# Fitting an antibody to the greasy and charged patches of an RNA-binding protein

A surface that mixes hydrocarbon, charge and exposed backbone asks several things of a binder at once. Nonpolar side chains need a close-fitting cover, while polar groups stripped of water need new partners. This site, on an RNA-binding protein from the Terrabacteria group, posed that problem across strands, helix and loops.

Target sequence, possibly a single domain: MIKLEIDTPYITLQQALKLSGIIGSGGSAKAILQQNLVLVNDIPEQRRGRKLIPGDQVIVFDETLLIEKSNHEH

Starting antibody Fv: VH: QVQLQESGPGLVKPSETLSLTCTVSGGSISSYQWSWIRQPPGKGLEWIGYITAFGKTDYNPSLKSRVTISVDTAKNQFSLNLNSVTAADTAVYYCARINLKISDDGGAELVFGVWGQGTPVTVSS VL: DIVMTQSPLSLPVTPGEPASMSCRSSQSLLDGDGDIVLDWYLQKPGQSPQLLIYLASNRASGVSDRFSGSGSGTNFTLKISRVEAEDVGVYYCMQGVQVPYTFGPGTKVDIK

The predicted pose of the binder on its target:
């Protein structure tokens, strides 16, 4: 389980994949979502622009990402 | 506020291992990616590598055979080991937190958003 | 490796005047999602680098609106609309599109 802290009301699925490091250097969220099963709150998702809020869960490549609100503004 | 502080020996003998630790305060280490960057005296910046929240690493190919970056979540620290050092490894070493930045049009990238103050390391007999 | 170059390497400035510096990459800095992964860092004397501009043109938090970044492809520009004494330091551009992440050699901005 990987916890992703955000200080905005939401981030997109693309942004979460970048933040977690699932997307490597120079990589593409579009390609990963087209080639692999990705679940948002247990529902398949292929939209890189899908908005994620605190409490949302993403499953990709046997990893679980949990979106959390940051306790410390930066 | 999150703060990063490098620590370790300032003098290392040639052929030995350089070991540095970055202590993270005011935030959790397990929620971010972390990087080491160095600056030889009077020269520019050189990226060393990073470690992701799930422990994946990637290194500068020029250093890859000698470098290891690791995380100790219990101590809220991440570390740099650089083996077989030479005078060419003399530099100020910085640790940094990798932050997500988003533009108004929805573009996004990772940046070095928070830096430690740097620790000078000299490789000398 | 993507080679980053900067010009000029030394930029003497007069307070109150505009300043401009450029950065060039040996290949495109577009990532797989079409974002331009070009950043500018400022290292003031005796300090750590700090983020100034990200995604070629976006100011980091707390950065004065006197700073602006532009460019695309392989050519990028940083401008200071009105130089202040606190702007002294070395400005580095950096690409984050592929490993190894690489910095330019820096533009050293000094008063007069």
């Amino acid at each position: 389980m990987i916890k992703l802290e955000i200080d905005t009301p939401y981030i997109t699925l693309q942004q979460a994949l970048k933040l977690s490091g699932i997307i490597g250097s120079g990589g593409s969220a579009k390609a990963i979502l087209q080639q692999n099963l990705v679940l948002v709150n247990d529902i398949p998702e292929q939209r890189r622009g899908r908005k994620l809020i605190p409490g949302d869960q993403v499953i990709v490549f046997d990893e679980t990402l949990l979106i959390e609100k940051s306790n410390h503004e930066h | 506020q999150v703060q990063l502080q490098e620590s370790g020996p300032g003098l290392v003998k040639p052929s030995e291992t350089l070991s540095l630790t970055c202590t993270v305060s005011g935030g959790s280490i397990s929620s971010y990616q972390w990087s080491w960057i160095r600056q030889p005296p009077g020269k520019g910046l050189e990226w060393i590598g990073y470690i992701t929240a799930f422990g994946k690493t990637d290194y500068n190919p020029s250093l890859k055979s000698r470098v290891t970056i690791s995380v100790d979540t219990a101590k809220n620290q991440f570390s740099l080991n650089l083996n077989s050092v030479t005078a060419a490894d003399t530099a100020v070493y910085y640790c940094a937190r990798i932050n997500l930045k988003i533009s108004d049009d929805g573009g996004a990238e990772l940046v070095f958003g928070v830096w430690g103050q740097g620790t000078p390391v000299t490789v000398s007999s | 490796d993507i080679v980053m170059t900067q010009s000029p390497l030394s930029l003497p400035v007069t307070p109150g005047e505009p300043a401009s510096m450029s950065c060039r990459s040996s290949q495109s800095l577009l990532d797989g999602d079409g974002d331009i992964v070009l950043d500018w860092y400022l290292q003031k004397p005796g300090q750590s680098p700090q983020l100034l501009i990200y995604l070629a043109s976006n100011r980091a938090s707390g950065v004065s609106d006197r700073f602006s970044g532009s460019g695309s492809g392989t050519n990028f520009t940083l401008k200071i609309s009105r130089v202040e004494a606190e702007d002294v330091g070395v400005y580095y551009c950096m690409q984050g599109v592929q490993v190894p992440y690489t910095f330019g050699p820096g533009t050293k901005v000094d008063i007069k």

HC and LC mark the antibody's heavy and light chains, and residues without a chain label belong to the target. Numbering runs sequentially along each chain, not by an antibody scheme. All structures and effects on binding were computed, not measured.

In the starting model, HC F54 covered a patch around I2 and I22, and the third heavy-chain loop lay against Q15, K18 and L19 on the helix. LC D31 and LC D33 paired with the positive charge of K18, and the latter also reached R48.

## Round 1: HC I102H

HC I102H, in the third heavy-chain loop, scored below the starting design. The isoleucine had rested against Q15, whereas histidine only grazed T8, Y10, I11 and Q15, and HC F54 lost contact with I22. A flat, polar ring may fit this spot less well than branched hydrocarbon. The mutation was dropped.

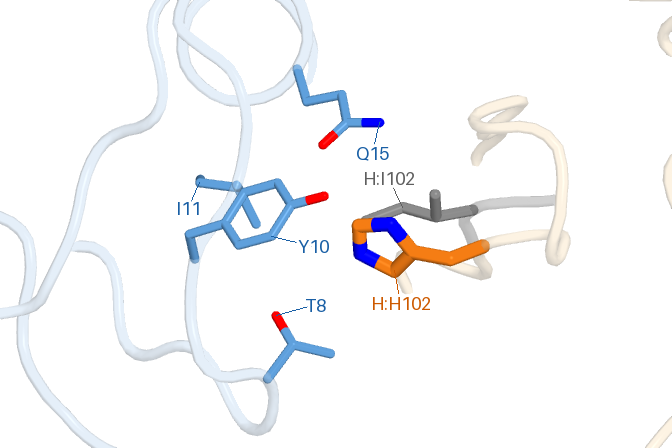
HC I102H near T8, Y10, I11 and Q15, with the old side chain in gray, the new one in orange and target residues in blue. Only one of the repeated predictions is pictured each time, with dashes for its possible hydrogen bonds; the discussion ignores those that don't recur across predictions.

## Round 2: HC T52W/G106I

With HC T52W/G106I, computed binding went down. Tryptophan hydrogen-bonded to the S20 backbone and leaned on G21, both of which threonine had only skimmed. Isoleucine reached R48 but gave up glycine's backbone hydrogen bond to Q15.

The light chain gained hydrogen bonds to Q14 and the K30 backbone, while HC S31 lost its bond to K3 and HC F54 left I22. The added bulk may have disturbed the existing fit, though neither mutation can be blamed alone. Neither was kept.

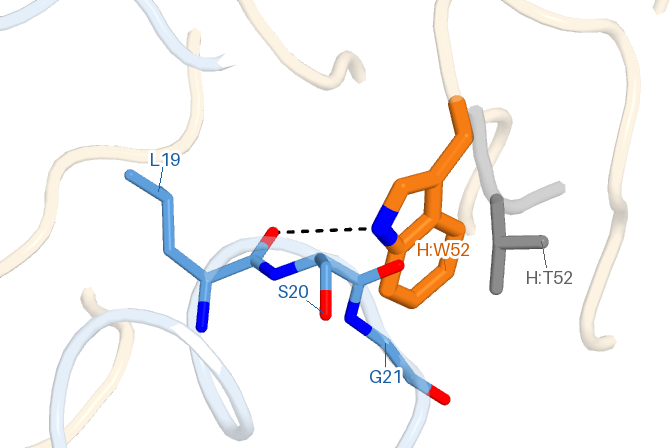
HC T52W beside target residues L19, S20 and G21.

## Round 3: HC Q33Y

HC Q33Y, in the first heavy-chain loop, was predicted to impair binding severely and was discarded. Glutamine had hydrogen-bonded to the backbone of K18 and L19, but with tyrosine the complex could not be modelled reliably. A slender amide can plausibly reach those backbone atoms where a rigid ring cannot.

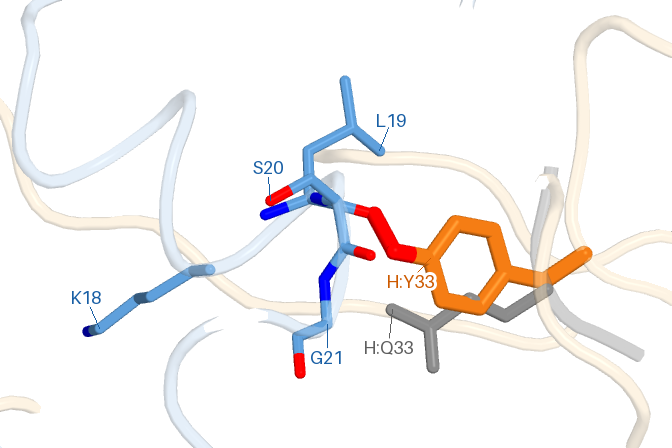
HC Q33Y with target residues K18, L19, S20 and G21.

## Round 4: HC S31D/L110Y

The calculation strongly disfavored HC S31D/L110Y. Serine had bonded to the K3 backbone and touched E5, while leucine had lain against K18 and L19. The variant gave no dependable binding arrangement. Aspartate might repel E5, or tyrosine might crowd the helix, but the pair left the cause unresolved. The starting design stayed.

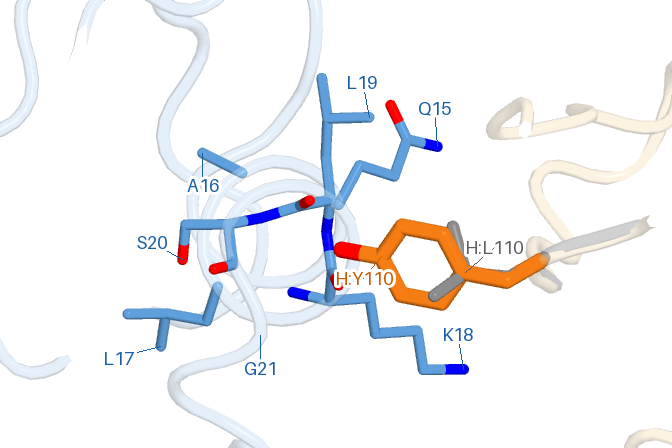
HC L110Y, laid onto the earlier design's pose, with target residues Q15 through G21.

## Round 5: HC S31Y

HC S31Y left computed binding about level and was not adopted. Tyrosine stretched along the strand at K3, L4 and E5 and hydrogen-bonded to E68, but serine's bond to the K3 backbone disappeared. The gains and the loss apparently cancelled.

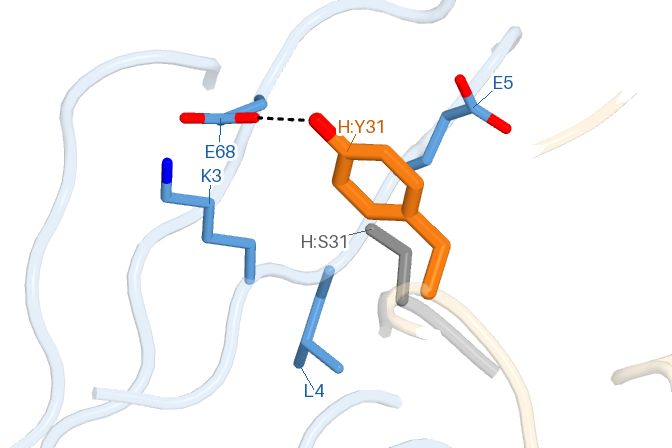
HC S31Y alongside target residues K3, L4, E5 and E68.

## Round 6: HC S31R/R97S

HC S31R/R97S underperformed in silico and was set aside. The new arginine hydrogen-bonded to S70 in place of serine's contacts with K3 and E5, while HC position 97 had no stable target contact in either form.

The antibody shifted, losing the hold of HC F54 on I22 and of HC G106 and HC A108 on Q15, although LC D33 gained a bond to the K30 backbone. Either mutation could have caused the movement.

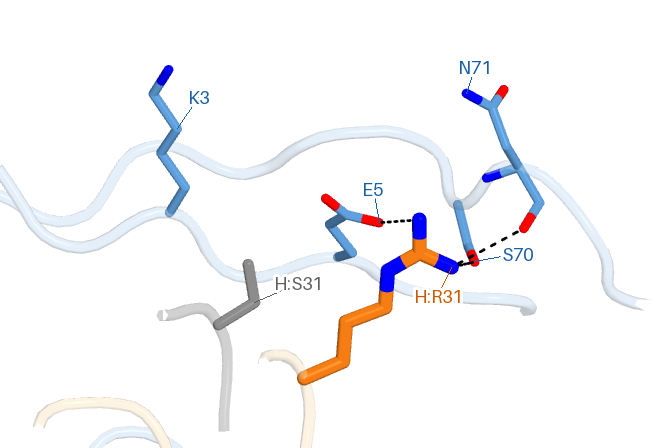
HC S31R with target residues K3, E5, S70 and N71.

## Round 7: LC D33Y

LC D33Y, in the first light-chain loop, scored about the same as the starting design. The salt bridges to K18 and R48 vanished, but tyrosine lay against Q14, S28 and R48 and hydrogen-bonded to Q14, S28 and the A29 backbone. Packing and neutral hydrogen bonds seemed able to replace charge pairing here. The aspartate stayed.

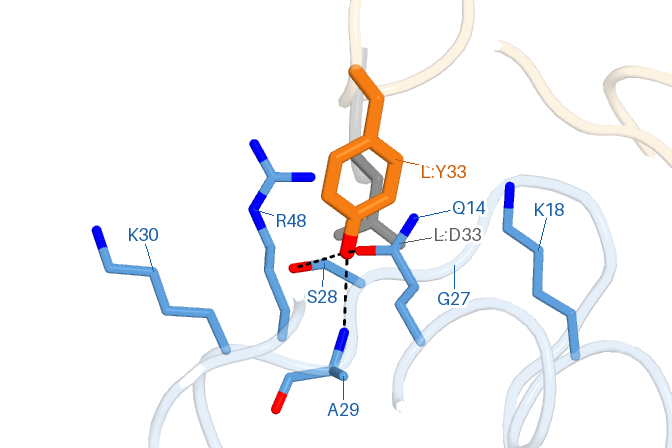
LC D33Y among target residues Q14, K18, S28, A29 and R48.

## Round 8: HC A53V

HC A53V, in the second heavy-chain loop, was predicted to improve binding. Alanine had scarcely reached I2 and S20. Valine nestled against both, and its backbone hydrogen-bonded to that of S20. Next door, HC F54 gained contact with L65, although HC G106 lost its bond to Q15.

Valine's extra methyl groups probably filled spare room beside the nonpolar patch. This became the best design so far.

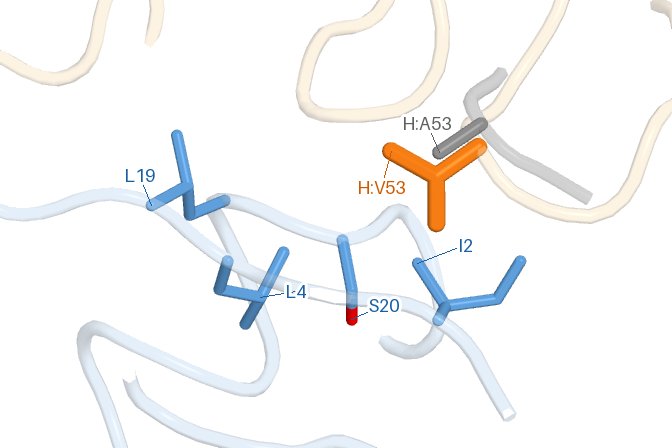
HC A53V with target residues I2, L4, L19 and S20.

## Round 9: HC F54A

Computed binding fell when HC F54A was added to the best design so far. Phenylalanine had spanned I2, S20, I22, E63 and L65, while alanine reached only I2. New contacts elsewhere with E5, G27 and A29 came with losses at K18 and G21. The broad ring likely mattered because it buried nonpolar surface, and it was retained.

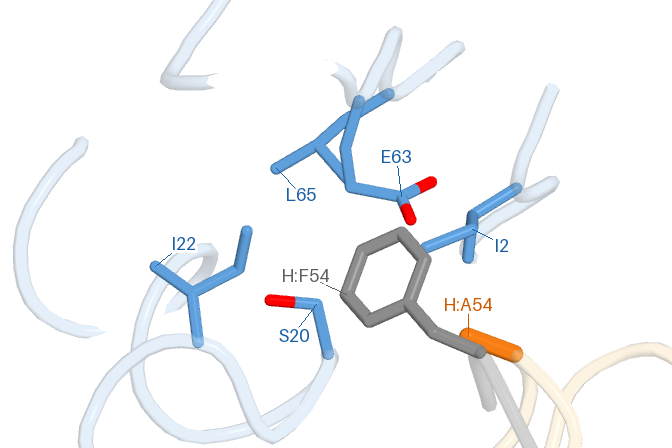
HC F54A facing target residues I2, S20, I22, E63 and L65.

## Round 10: HC L100F/LC D33G

HC L100F/LC D33G scored far below the best design so far and was rejected. Leucine had sat against Q15 and L19, and aspartate had engaged Q14, K18, S28 and R48. The variant could not be placed on the target with confidence. Crowding by phenylalanine and the loss of a side chain at LC position 33 were both plausible causes.

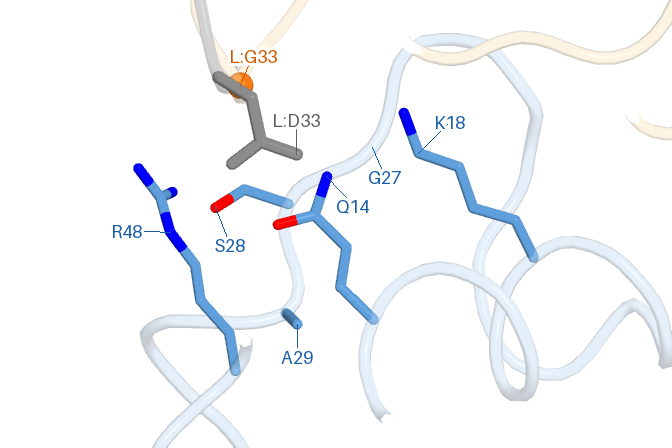
LC D33G, superimposed on the earlier design's pose, near target residues Q14, K18, S28 and R48.

## Round 11: LC D35Y

The calculation favored LC D35Y. Aspartate had only brushed K18, and tyrosine made no lasting target contact. Across the interface, HC Y32 recovered the hydrogen bond and packing with E5 seen in the starting model. The mutated residue's own contacts did not explain the gain, which may have been indirect. LC D35Y was carried forward with HC A53V.

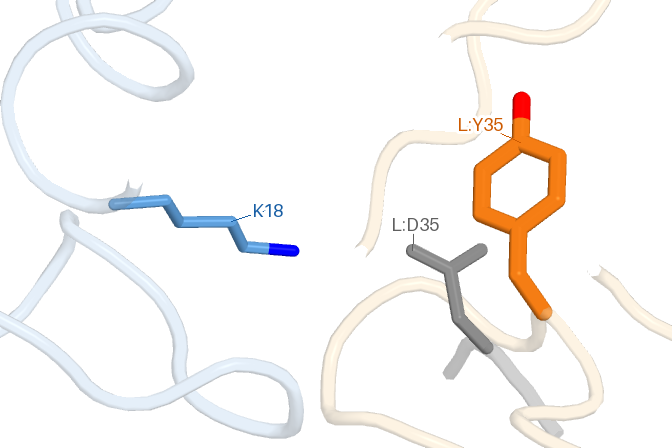
LC D35Y and target residue K18.

## Round 12: HC G26P/S31W

With HC G26P/S31W, computed binding dropped sharply. Proline lost glycine's faint touch on H72. Tryptophan lay against K3 and E5 without serine's hydrogen bond, and HC Y32 stopped packing against E5.

Tyrosine had been tolerated at HC position 31 without that bond, so its loss alone seemed an insufficient explanation. Proline's rigid backbone or tryptophan's greater bulk may have strained the loop. Neither mutation was kept.

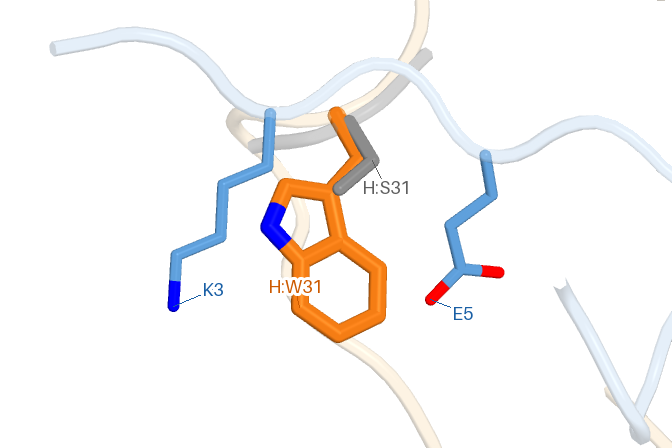
HC S31W next to target residues K3 and E5.

## Round 13: HC L110N

HC L110N underperformed the best design so far in silico. By this stage, leucine rested on K18 and S25 and bonded to S25 through its backbone. Asparagine instead bonded to the K18 backbone, while LC Y101 moved against S25 and HC Y32 lost its packing on E5. A polar amide was probably a poorer cover for lysine's hydrocarbon stem, and leucine stayed.

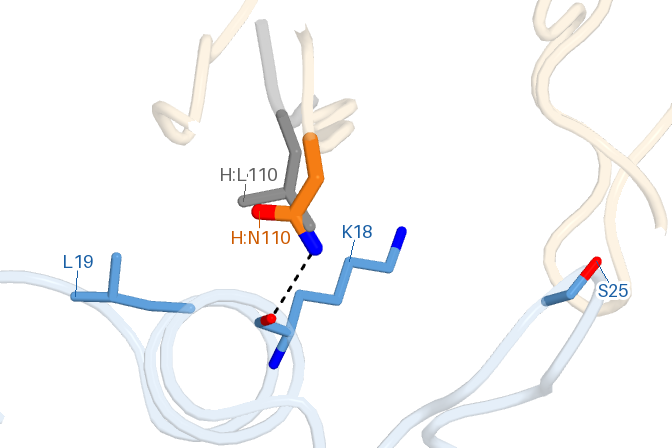
HC L110N with target residues K18, L19 and S25.

## Round 14: LC V99A

LC V99A made no appreciable difference to predicted binding. Neither residue held a steady contact with the target from this spot in the third light-chain loop, so trimming it presumably cost little. Valine was retained.

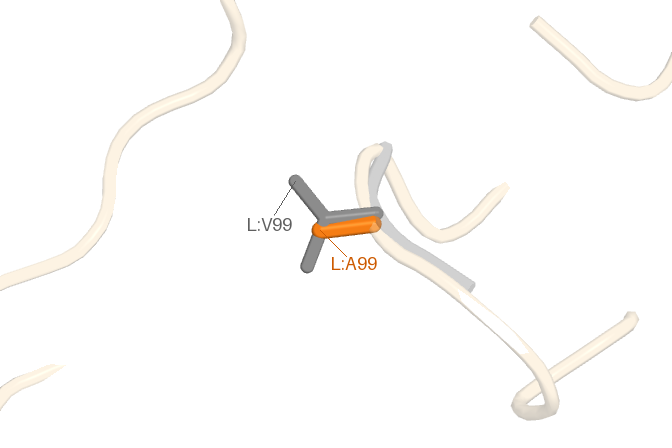
LC V99A, with no target residue close enough to draw.

## Round 15: LC G32S/G96E

Computed binding went up with LC G32S/G96E. At LC position 32, a glancing contact with G26 gave way to equally light ones with S28 and R48. At LC position 96, where glycine had hardly met S25 and G26, glutamate pressed against S25 and formed a backbone-to-backbone hydrogen bond with G26. Meanwhile, LC D31 lost its salt bridge to K18.

A closer fit to this target loop may explain the gain, but neither mutation was tested alone. Both were kept.

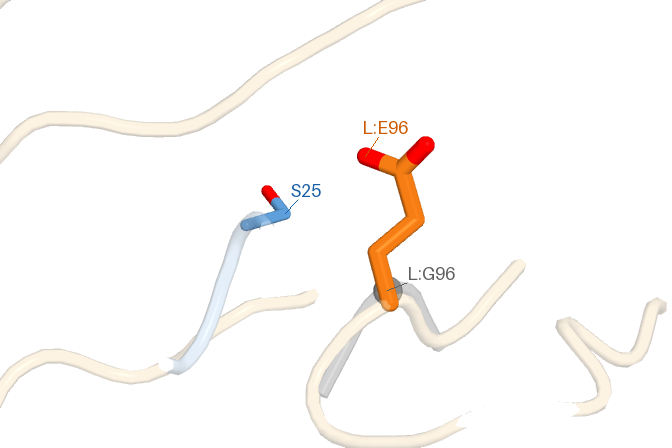
LC G96E beside target residue S25.

## The resulting design

The best design overall combined HC A53V with LC G32S/D35Y/G96E. It scored far above the start, with a confidently predicted interface.

Final sequence: VH: QVQLQESGPGLVKPSETLSLTCTVSGGSISSYQWSWIRQPPGKGLEWIGYITVFGKTDYNPSLKSRVTISVDTAKNQFSLNLNSVTAADTAVYYCARINLKISDDGGAELVFGVWGQGTPVTVSS VL: DIVMTQSPLSLPVTPGEPASMSCRSSQSLLDSDGYIVLDWYLQKPGQSPQLLIYLASNRASGVSDRFSGSGSGTNFTLKISRVEAEDVGVYYCMQEVQVPYTFGPGTKVDIK

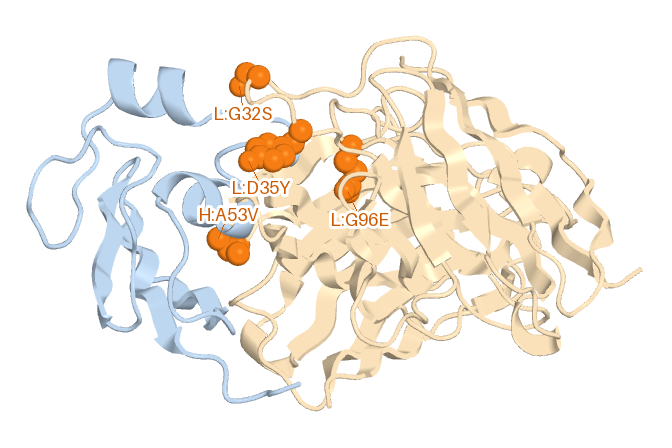
The whole final complex, with the target in pale blue, the antibody in pale orange and side chains that differ from the start as orange spheres.

## What this target wants from a binder

The predictions favor snug nonpolar cover, with valine at HC 53 against I2 and S20 and an aromatic ring at HC 54 over I2, I22 and L65. Along the helix, they favor aliphatic side chains at HC 102 and HC 110, with HC L100 alongside, and glutamine at HC 33 to bond to the K18 and L19 backbone.

Around that core, the preferred model used HC S31 and HC Y32 at K3 and E5, LC D33 at Q14 and R48, and LC E96, introduced with LC S32, at S25 and G26. Tyrosine was an even trade at HC 31 and LC 33, and was favored at LC 35 without steady target contact.

The calculations argue against shrinking HC F54, placing tyrosine at HC 33, or making HC 102 or HC 110 polar. Bulky heavy-chain replacements made as part of a pair also fared poorly, even where they added contacts, though their individual effects remain unknown.